Tuning a nanobody against an Arcobacteraceae winged helix-turn-helix protein

The target was a winged helix-turn-helix domain-containing protein from Arcobacteraceae, possibly a single domain of it, and the binder was a nanobody (VHH). Every structure here was modelled, and every verdict on binding is a prediction from those models, not a measurement.

Target sequence: MANNQDDILTYLKNGNVISPAVAAHEFNCYCLAAVIKKLRDKGNEILAREIPGTRTKEYYMELSGE

Starting design: EVQLVESGGGVVQPGGSLRLSCAASGFTISSATMYWYRQAAGIERELIASINRSGITVYVDSVKGRFTISRDNSENTMYLQMNSLRAEDTGLYYCAAFGRQRRTGKRQTYWGQGTLVTVSS

Folding the sequences together gives this model.
Amino acid sequence: MANNQDDILTYLKNGNVISPAVAAHEFNCYCLAAVIKKLRDKGNEILAREIPGTRTKEYYMELSGE
Amino acid sequence: EVQLVESGGGVVQPGGSLRLSCAASGFTISSATMYWYRQAAGIERELIASINRSGITVYVDSVKGRFTISRDNSENTMYLQMNSLRAEDTGLYYCAAFGRQRRTGKRQTYWGQGTLVTVSS
């Protein structure tokens, strides 16, 4: 895998929500679900939801109360 | 409390333009992903555009090139510029936010009440 995994993790940690469209256009990542699985396997708490009115998932992290 | 209030809807001829506004209060729009939806009579609500915290925009094919989503963080307001309007663009337009609730710190979806756009043919 290219550097997409670290870049996507940083993007999520900055409070961004990532969808397949954003992953493809901004990170050249066409395998977002696989990247999310790898990040989760490393212990990152990454949540998913269906974008309302669609069947498309997007991923995010809850920001700490810090 | 979080509120989203849409405005700018109205009646317009085909080929015309409208600019919708979504004024937010109770949260900072730059902290959330913001969305525009529309709903025609008898049809499920349809996502048409979004803008994330970094300003990255996504559009559905049916509006791409005709509609532009933007925001003004100093006014805490999101906009939808709609050009080259067609009869099929008629519907109730909603803004939505996926953002952090101040009390819990958890993200949730917030909806406006909608503004009506009518494109009479």

Residues are numbered sequentially along each chain, not by an antibody scheme.

In the starting design, Y35 of CDR1 hydrogen-bonded to the target's strand residues R49 and E58. From CDR3, F98 lay against target V17, R49 and Y60, and T109 hydrogen-bonded to R49. Binder R107 rested on target Y60 and hydrogen-bonded to the backbone of G15 and M61, while its own backbone bonded to E62.

In CDR2, N52, R53 and S54 hydrogen-bonded to target Y11, the N14 backbone and N16, respectively, and I56 touched target E26. The framework also took part, with Y37 and W111 against target P52 and L47 against target T54. This was the initial working design, and each candidate was compared with the working design of its time.

1. Y35F, in CDR1, gave a poorer predicted binder. Phenylalanine keeps the ring but lacks the hydroxyl that had bonded to target R49 and E58. The candidate could not be placed reliably on the target, so the importance of that hydroxyl is an inference from the old contacts.

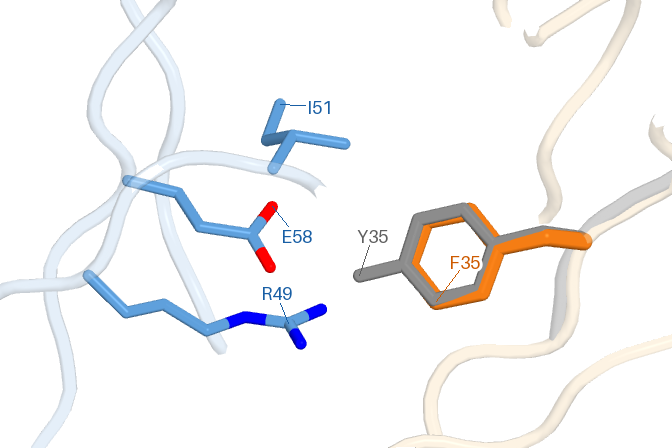
Y35F laid onto the earlier design's pose, with the old side chain in gray, the new one in orange and target R49, I51 and E58 in blue. The close-ups each come from a single predicted structure, whose polar contacts are dashed; the description keeps to bonds found in a majority of the models.

2. F98W, in CDR3, also made the nanobody a poorer predicted binder. Phenylalanine had fitted against target V17, R49 and Y60, whereas tryptophan yielded no trustworthy pose. Its larger double ring may have been too bulky for that space.

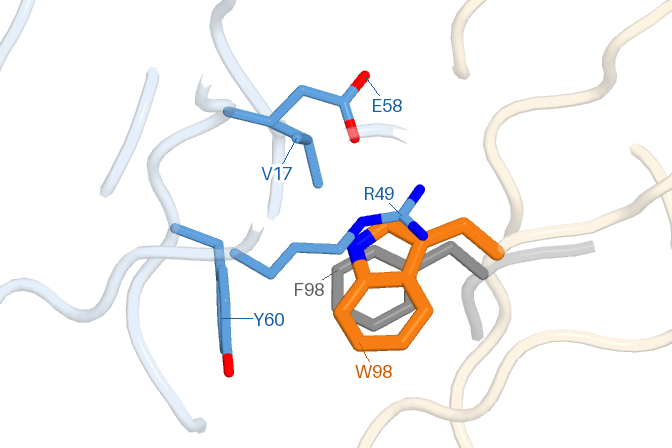
F98W beside target V17, R49, E58 and Y60.

3. With F98Y, the candidate was a poorer predicted binder. Tyrosine adds only a hydroxyl to the ring that had met target V17, R49 and Y60, but burying a hydroxyl is costly without room and a partner for it. That explanation is tentative, since the binding geometry was uncertain.

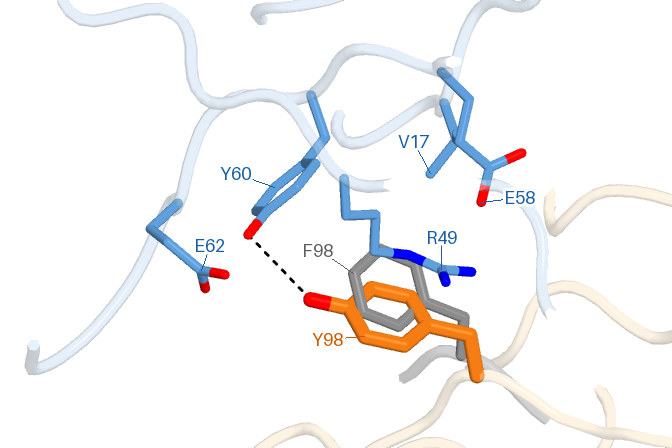
F98Y among target V17, R49, E58, Y60 and E62.

4. The CDR3 edit T109V produced a poorer predicted binder. Valine has nearly the shape of threonine, with a methyl in place of the hydroxyl. No dependable pose emerged, but losing the hydrogen bond to target R49 was the likely cost.

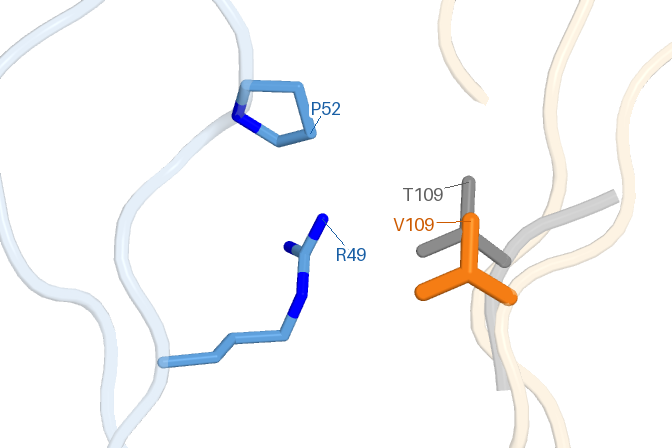
T109V near target R49 and P52.

5. F98E resulted in a poorer predicted binder. Glutamate could in principle pair with target R49, but it gives up the ring that had covered V17 and Y60, and it brings negative charge near target E58. Without a settled pose, these possible costs could not be separated.

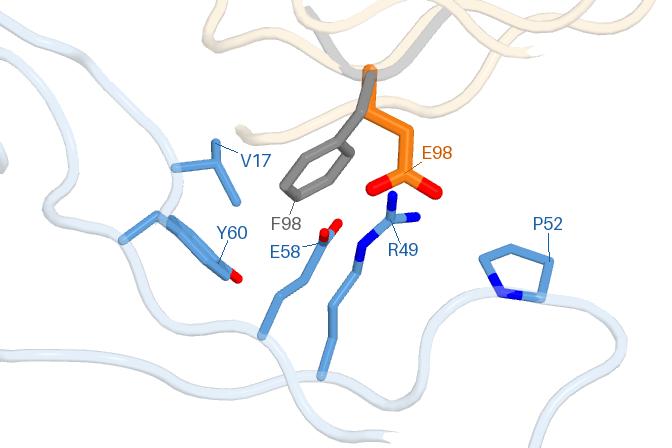
F98E laid onto the earlier design's pose, with target V17, R49, P52, E58 and Y60.

6. R53P, in CDR2, gave a better predicted binder and became the working design. Arginine had bonded to the target's N14 backbone and touched G15, while proline made no lasting contact. Elsewhere, binder Y35, N52 and I56 gained packing against target I51, V22 and H25, respectively. Hydrogen bonds from binder S54 to target N16 and from binder R107 to the target's M61 backbone disappeared. Proline restricts the backbone, so it may have helped by shaping the loop and reseating its neighbours.

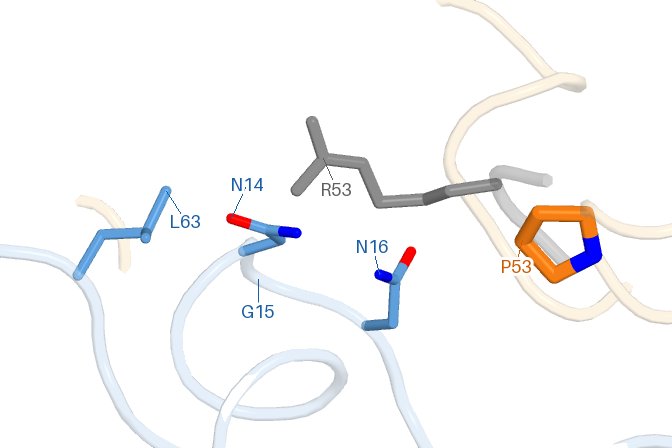
R53P with target N14, G15, N16 and L63.

7. I56Y, in CDR2, left predicted binding about the same and was not kept. Isoleucine had lain against the target's helical V22, H25 and E26, and tyrosine covered A21, V22 and H25 instead. Binder S54 gained a hydrogen bond to target E26, while binder N52 lost touch with V22. The exchanges apparently balanced out.

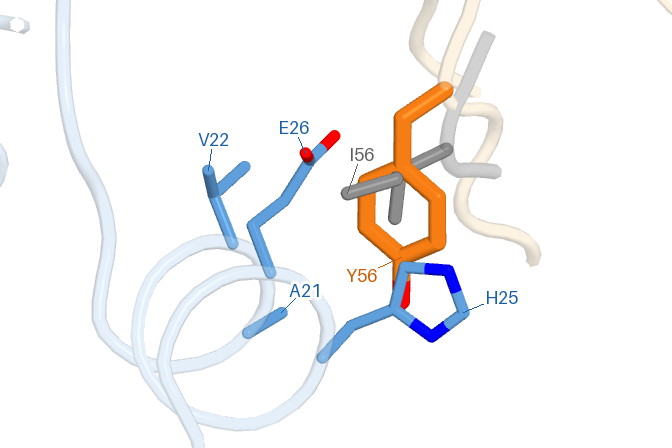
I56Y against target A21, V22, H25 and E26.

8. After K106R, in CDR3, the candidate was a comparable predicted binder, so lysine stayed. Both long, positive side chains leaned on target E62, and the swap added no new contact.

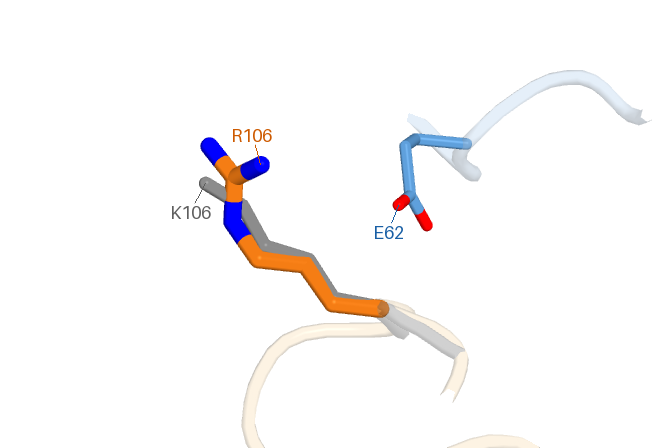
K106R next to target E62.

9. F98I made a far poorer predicted binder. Isoleucine is hydrophobic, but its branched shape cannot reproduce the flat ring that had met target V17, R49 and Y60. Its placement was unresolved. Taken with the tryptophan, tyrosine and glutamate candidates, this suggested a site sensitive to size and shape as well as polarity.

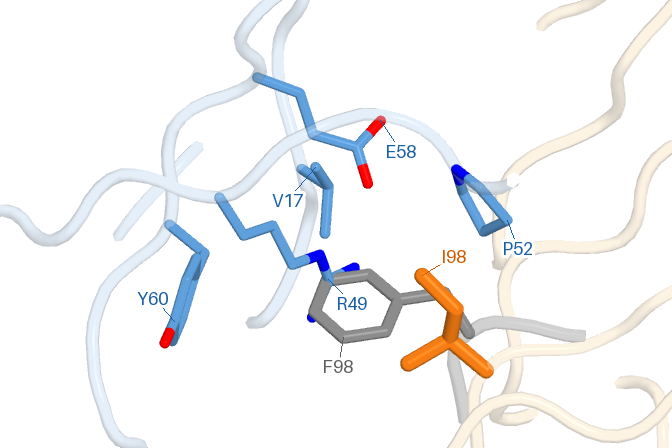
F98I with target V17, R49, P52, E58 and Y60.

10. S54K, in CDR2, made little difference to predicted binding and was set aside. Serine had only grazed target Y11 and E26. Lysine reached far enough to lie against Y11, but that packing alone seemed to offer no net benefit.

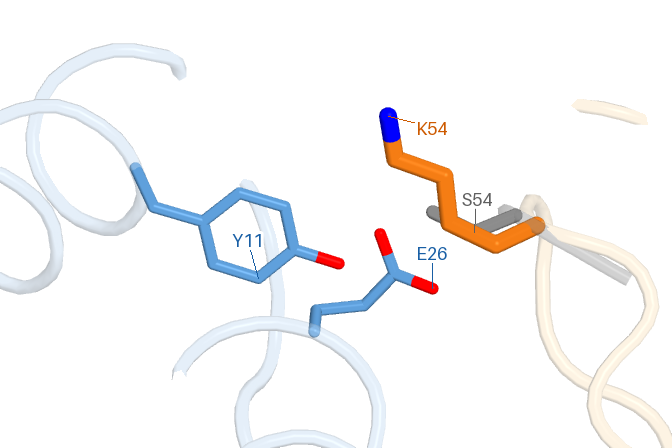
S54K near target Y11 and E26.

11. The CDR3 edit R107Y yielded a similar predicted binder and was not carried forward. Tyrosine preserved the hydrogen bond to the target's G15 backbone and the packing against V17 and Y60, but its own backbone no longer bonded to E62. Binder K106 gained a salt bridge to E62, while binder R100 lost its bridge there and its bond to the G15 backbone. The loop seemed to have traded contacts roughly evenly.

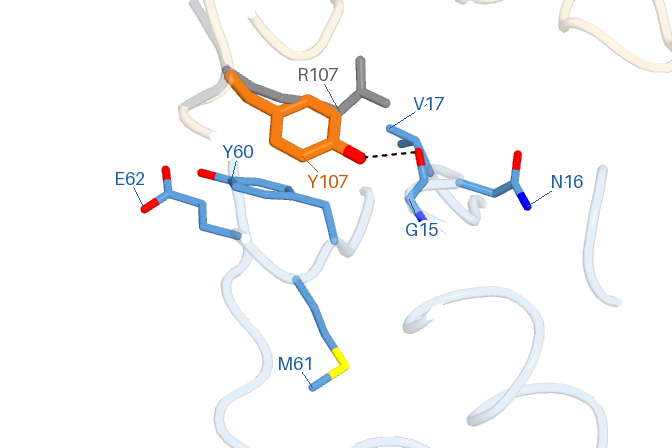
R107Y with target G15, N16, V17, Y60, M61 and E62.

12. Y35V left the nanobody a far poorer predicted binder. In the working design, tyrosine bonded to target R49 and E58 and also rested on I51. Valine gave no credible pose, probably because it offers neither the hydroxyl nor the reach of the ring.

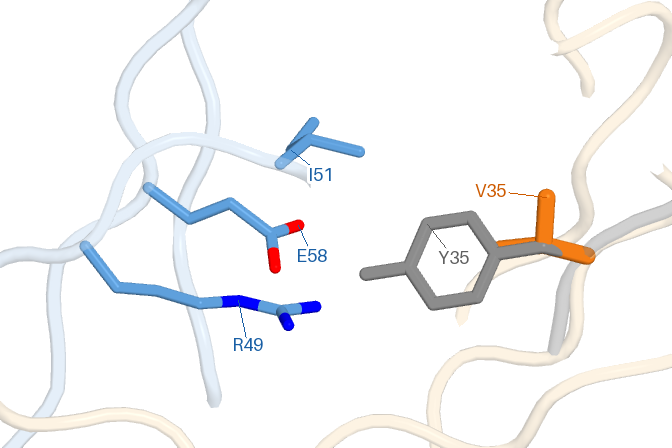
Y35V laid onto the earlier design's pose, with target R49, I51 and E58.

13. With Y35W, the result was a poorer predicted binder. Tryptophan offers an aromatic surface for target I51, but it has no hydroxyl to both donate and accept hydrogen bonds between E58 and R49. Its pose was uncertain, though all the edits at this position pointed to a need for that group.

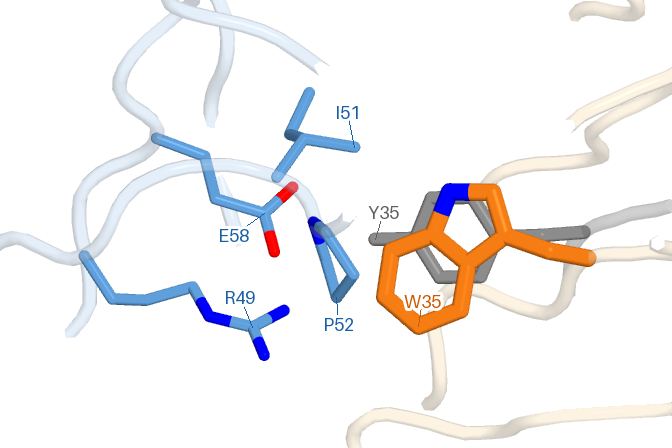
Y35W beside target R49, I51, P52 and E58.

14. S54Q produced a better predicted binder and joined R53P in the working design. Where serine had scarcely reached the target, glutamine lay against Y11 and hydrogen-bonded to Y11 and N16, although binder N52 lost its contact with target V22. Since lysine had supplied length without benefit, the neutral amide probably made the difference.

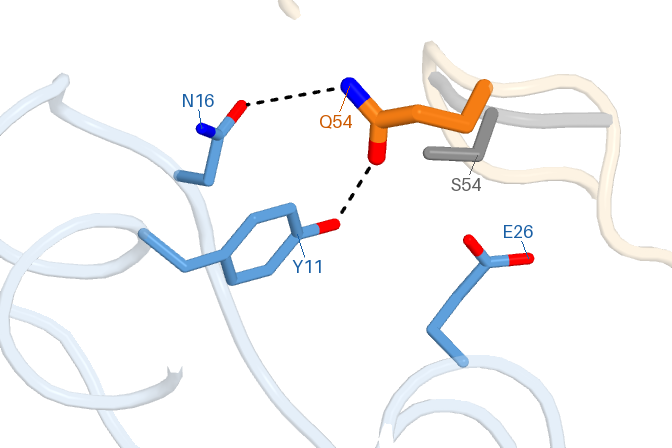
S54Q with target Y11, N16 and E26.

15. R107M gave a far better predicted binder and was added to the working design. Methionine kept the packing against target Y60 and the backbone hydrogen bond to E62, but gave up the contacts with G15 and V17. Binder R100 lost its salt bridge to E62, while binder R102 engaged target E66 through a salt bridge, packing and a backbone-to-backbone hydrogen bond. A flexible, uncharged side chain may have let CDR3 settle along the target's C-terminal tail.

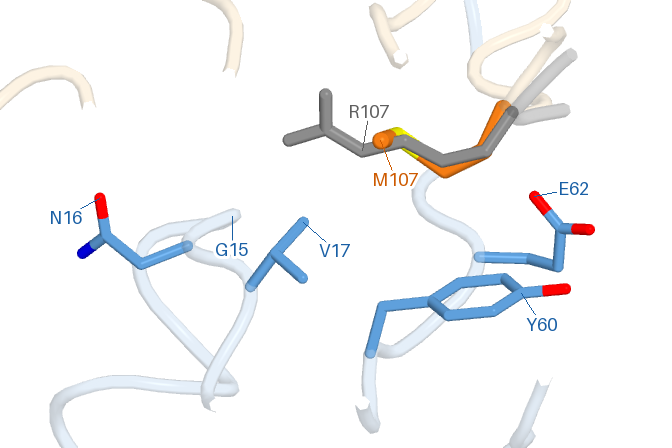
R107M among target G15, N16, V17, Y60 and E62.

16. G105Y, in CDR3, made a poorer predicted binder and was dropped. Tyrosine touched target L63 and G65, but the backbone hydrogen bond between glycine and L63 was gone. Binder R102 lost its contacts with target E66, although R100 regained its salt bridge to target E62. Glycine's conformational freedom may have been needed for the loop to follow the tail.

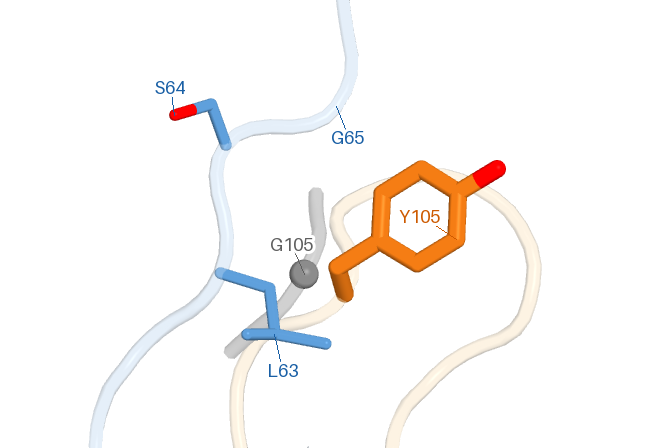
G105Y beside target L63, S64 and G65.

17. M107I led to a far poorer predicted binder, so methionine stayed. Isoleucine still met target Y60 but lost the backbone bond to E62. Binder R102 lost its packing and salt bridge with target E66, while N52 regained contact with target V22. Tyrosine at 107 had shed the same backbone bond without penalty, so that loss alone was an incomplete explanation. Branching close to the backbone may have disturbed the wider loop.

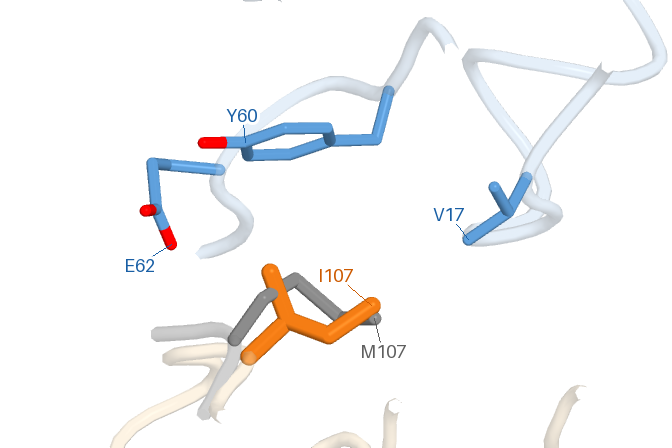
M107I with target V17, Y60 and E62.

The best design overall carried R53P/S54Q/R107M. It was a far better predicted binder than the starting design, and its interface was modelled with confidence.

Final design: EVQLVESGGGVVQPGGSLRLSCAASGFTISSATMYWYRQAAGIERELIASINPQGITVYVDSVKGRFTISRDNSENTMYLQMNSLRAEDTGLYYCAAFGRQRRTGKMQTYWGQGTLVTVSS

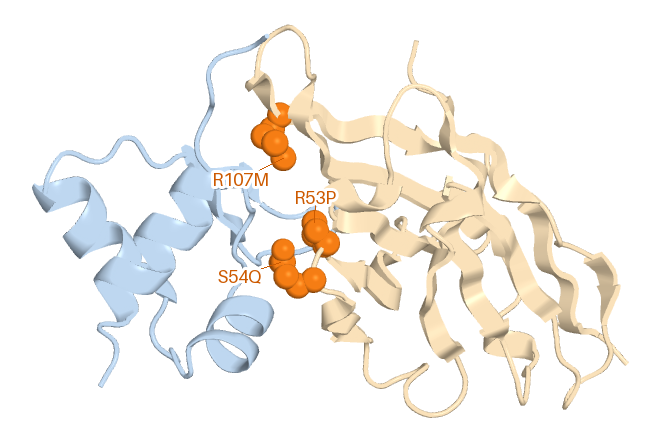
The whole final complex, with the target in pale blue, the binder in pale orange and the side chains changed by R53P/S54Q/R107M as orange spheres.

Against the target's strands, the predictions favored a closely matched set of binder side chains: tyrosine at 35 to link target R49 and E58, phenylalanine at 98 against V17, R49 and Y60, and threonine's hydroxyl at 109 for R49. Framework Y37, L47 and W111 continued to cover target P52 and T54, though they were never varied.

Around that core, the predictions favored proline at binder position 53, apparently for loop shape, and a long amide at 54 to reach target Y11 and N16. In CDR3 they preferred glycine at 105 and unbranched, neutral methionine at 107, with the loop lying along target E62 to E66. Tyrosine at 56 and arginine at 106 were tolerated without gain. The changes to avoid, by these predictions, were removing the hydroxyl at 35 or 109, altering the ring at 98, adding bulk at 105 and placing a side chain branched near the backbone at 107.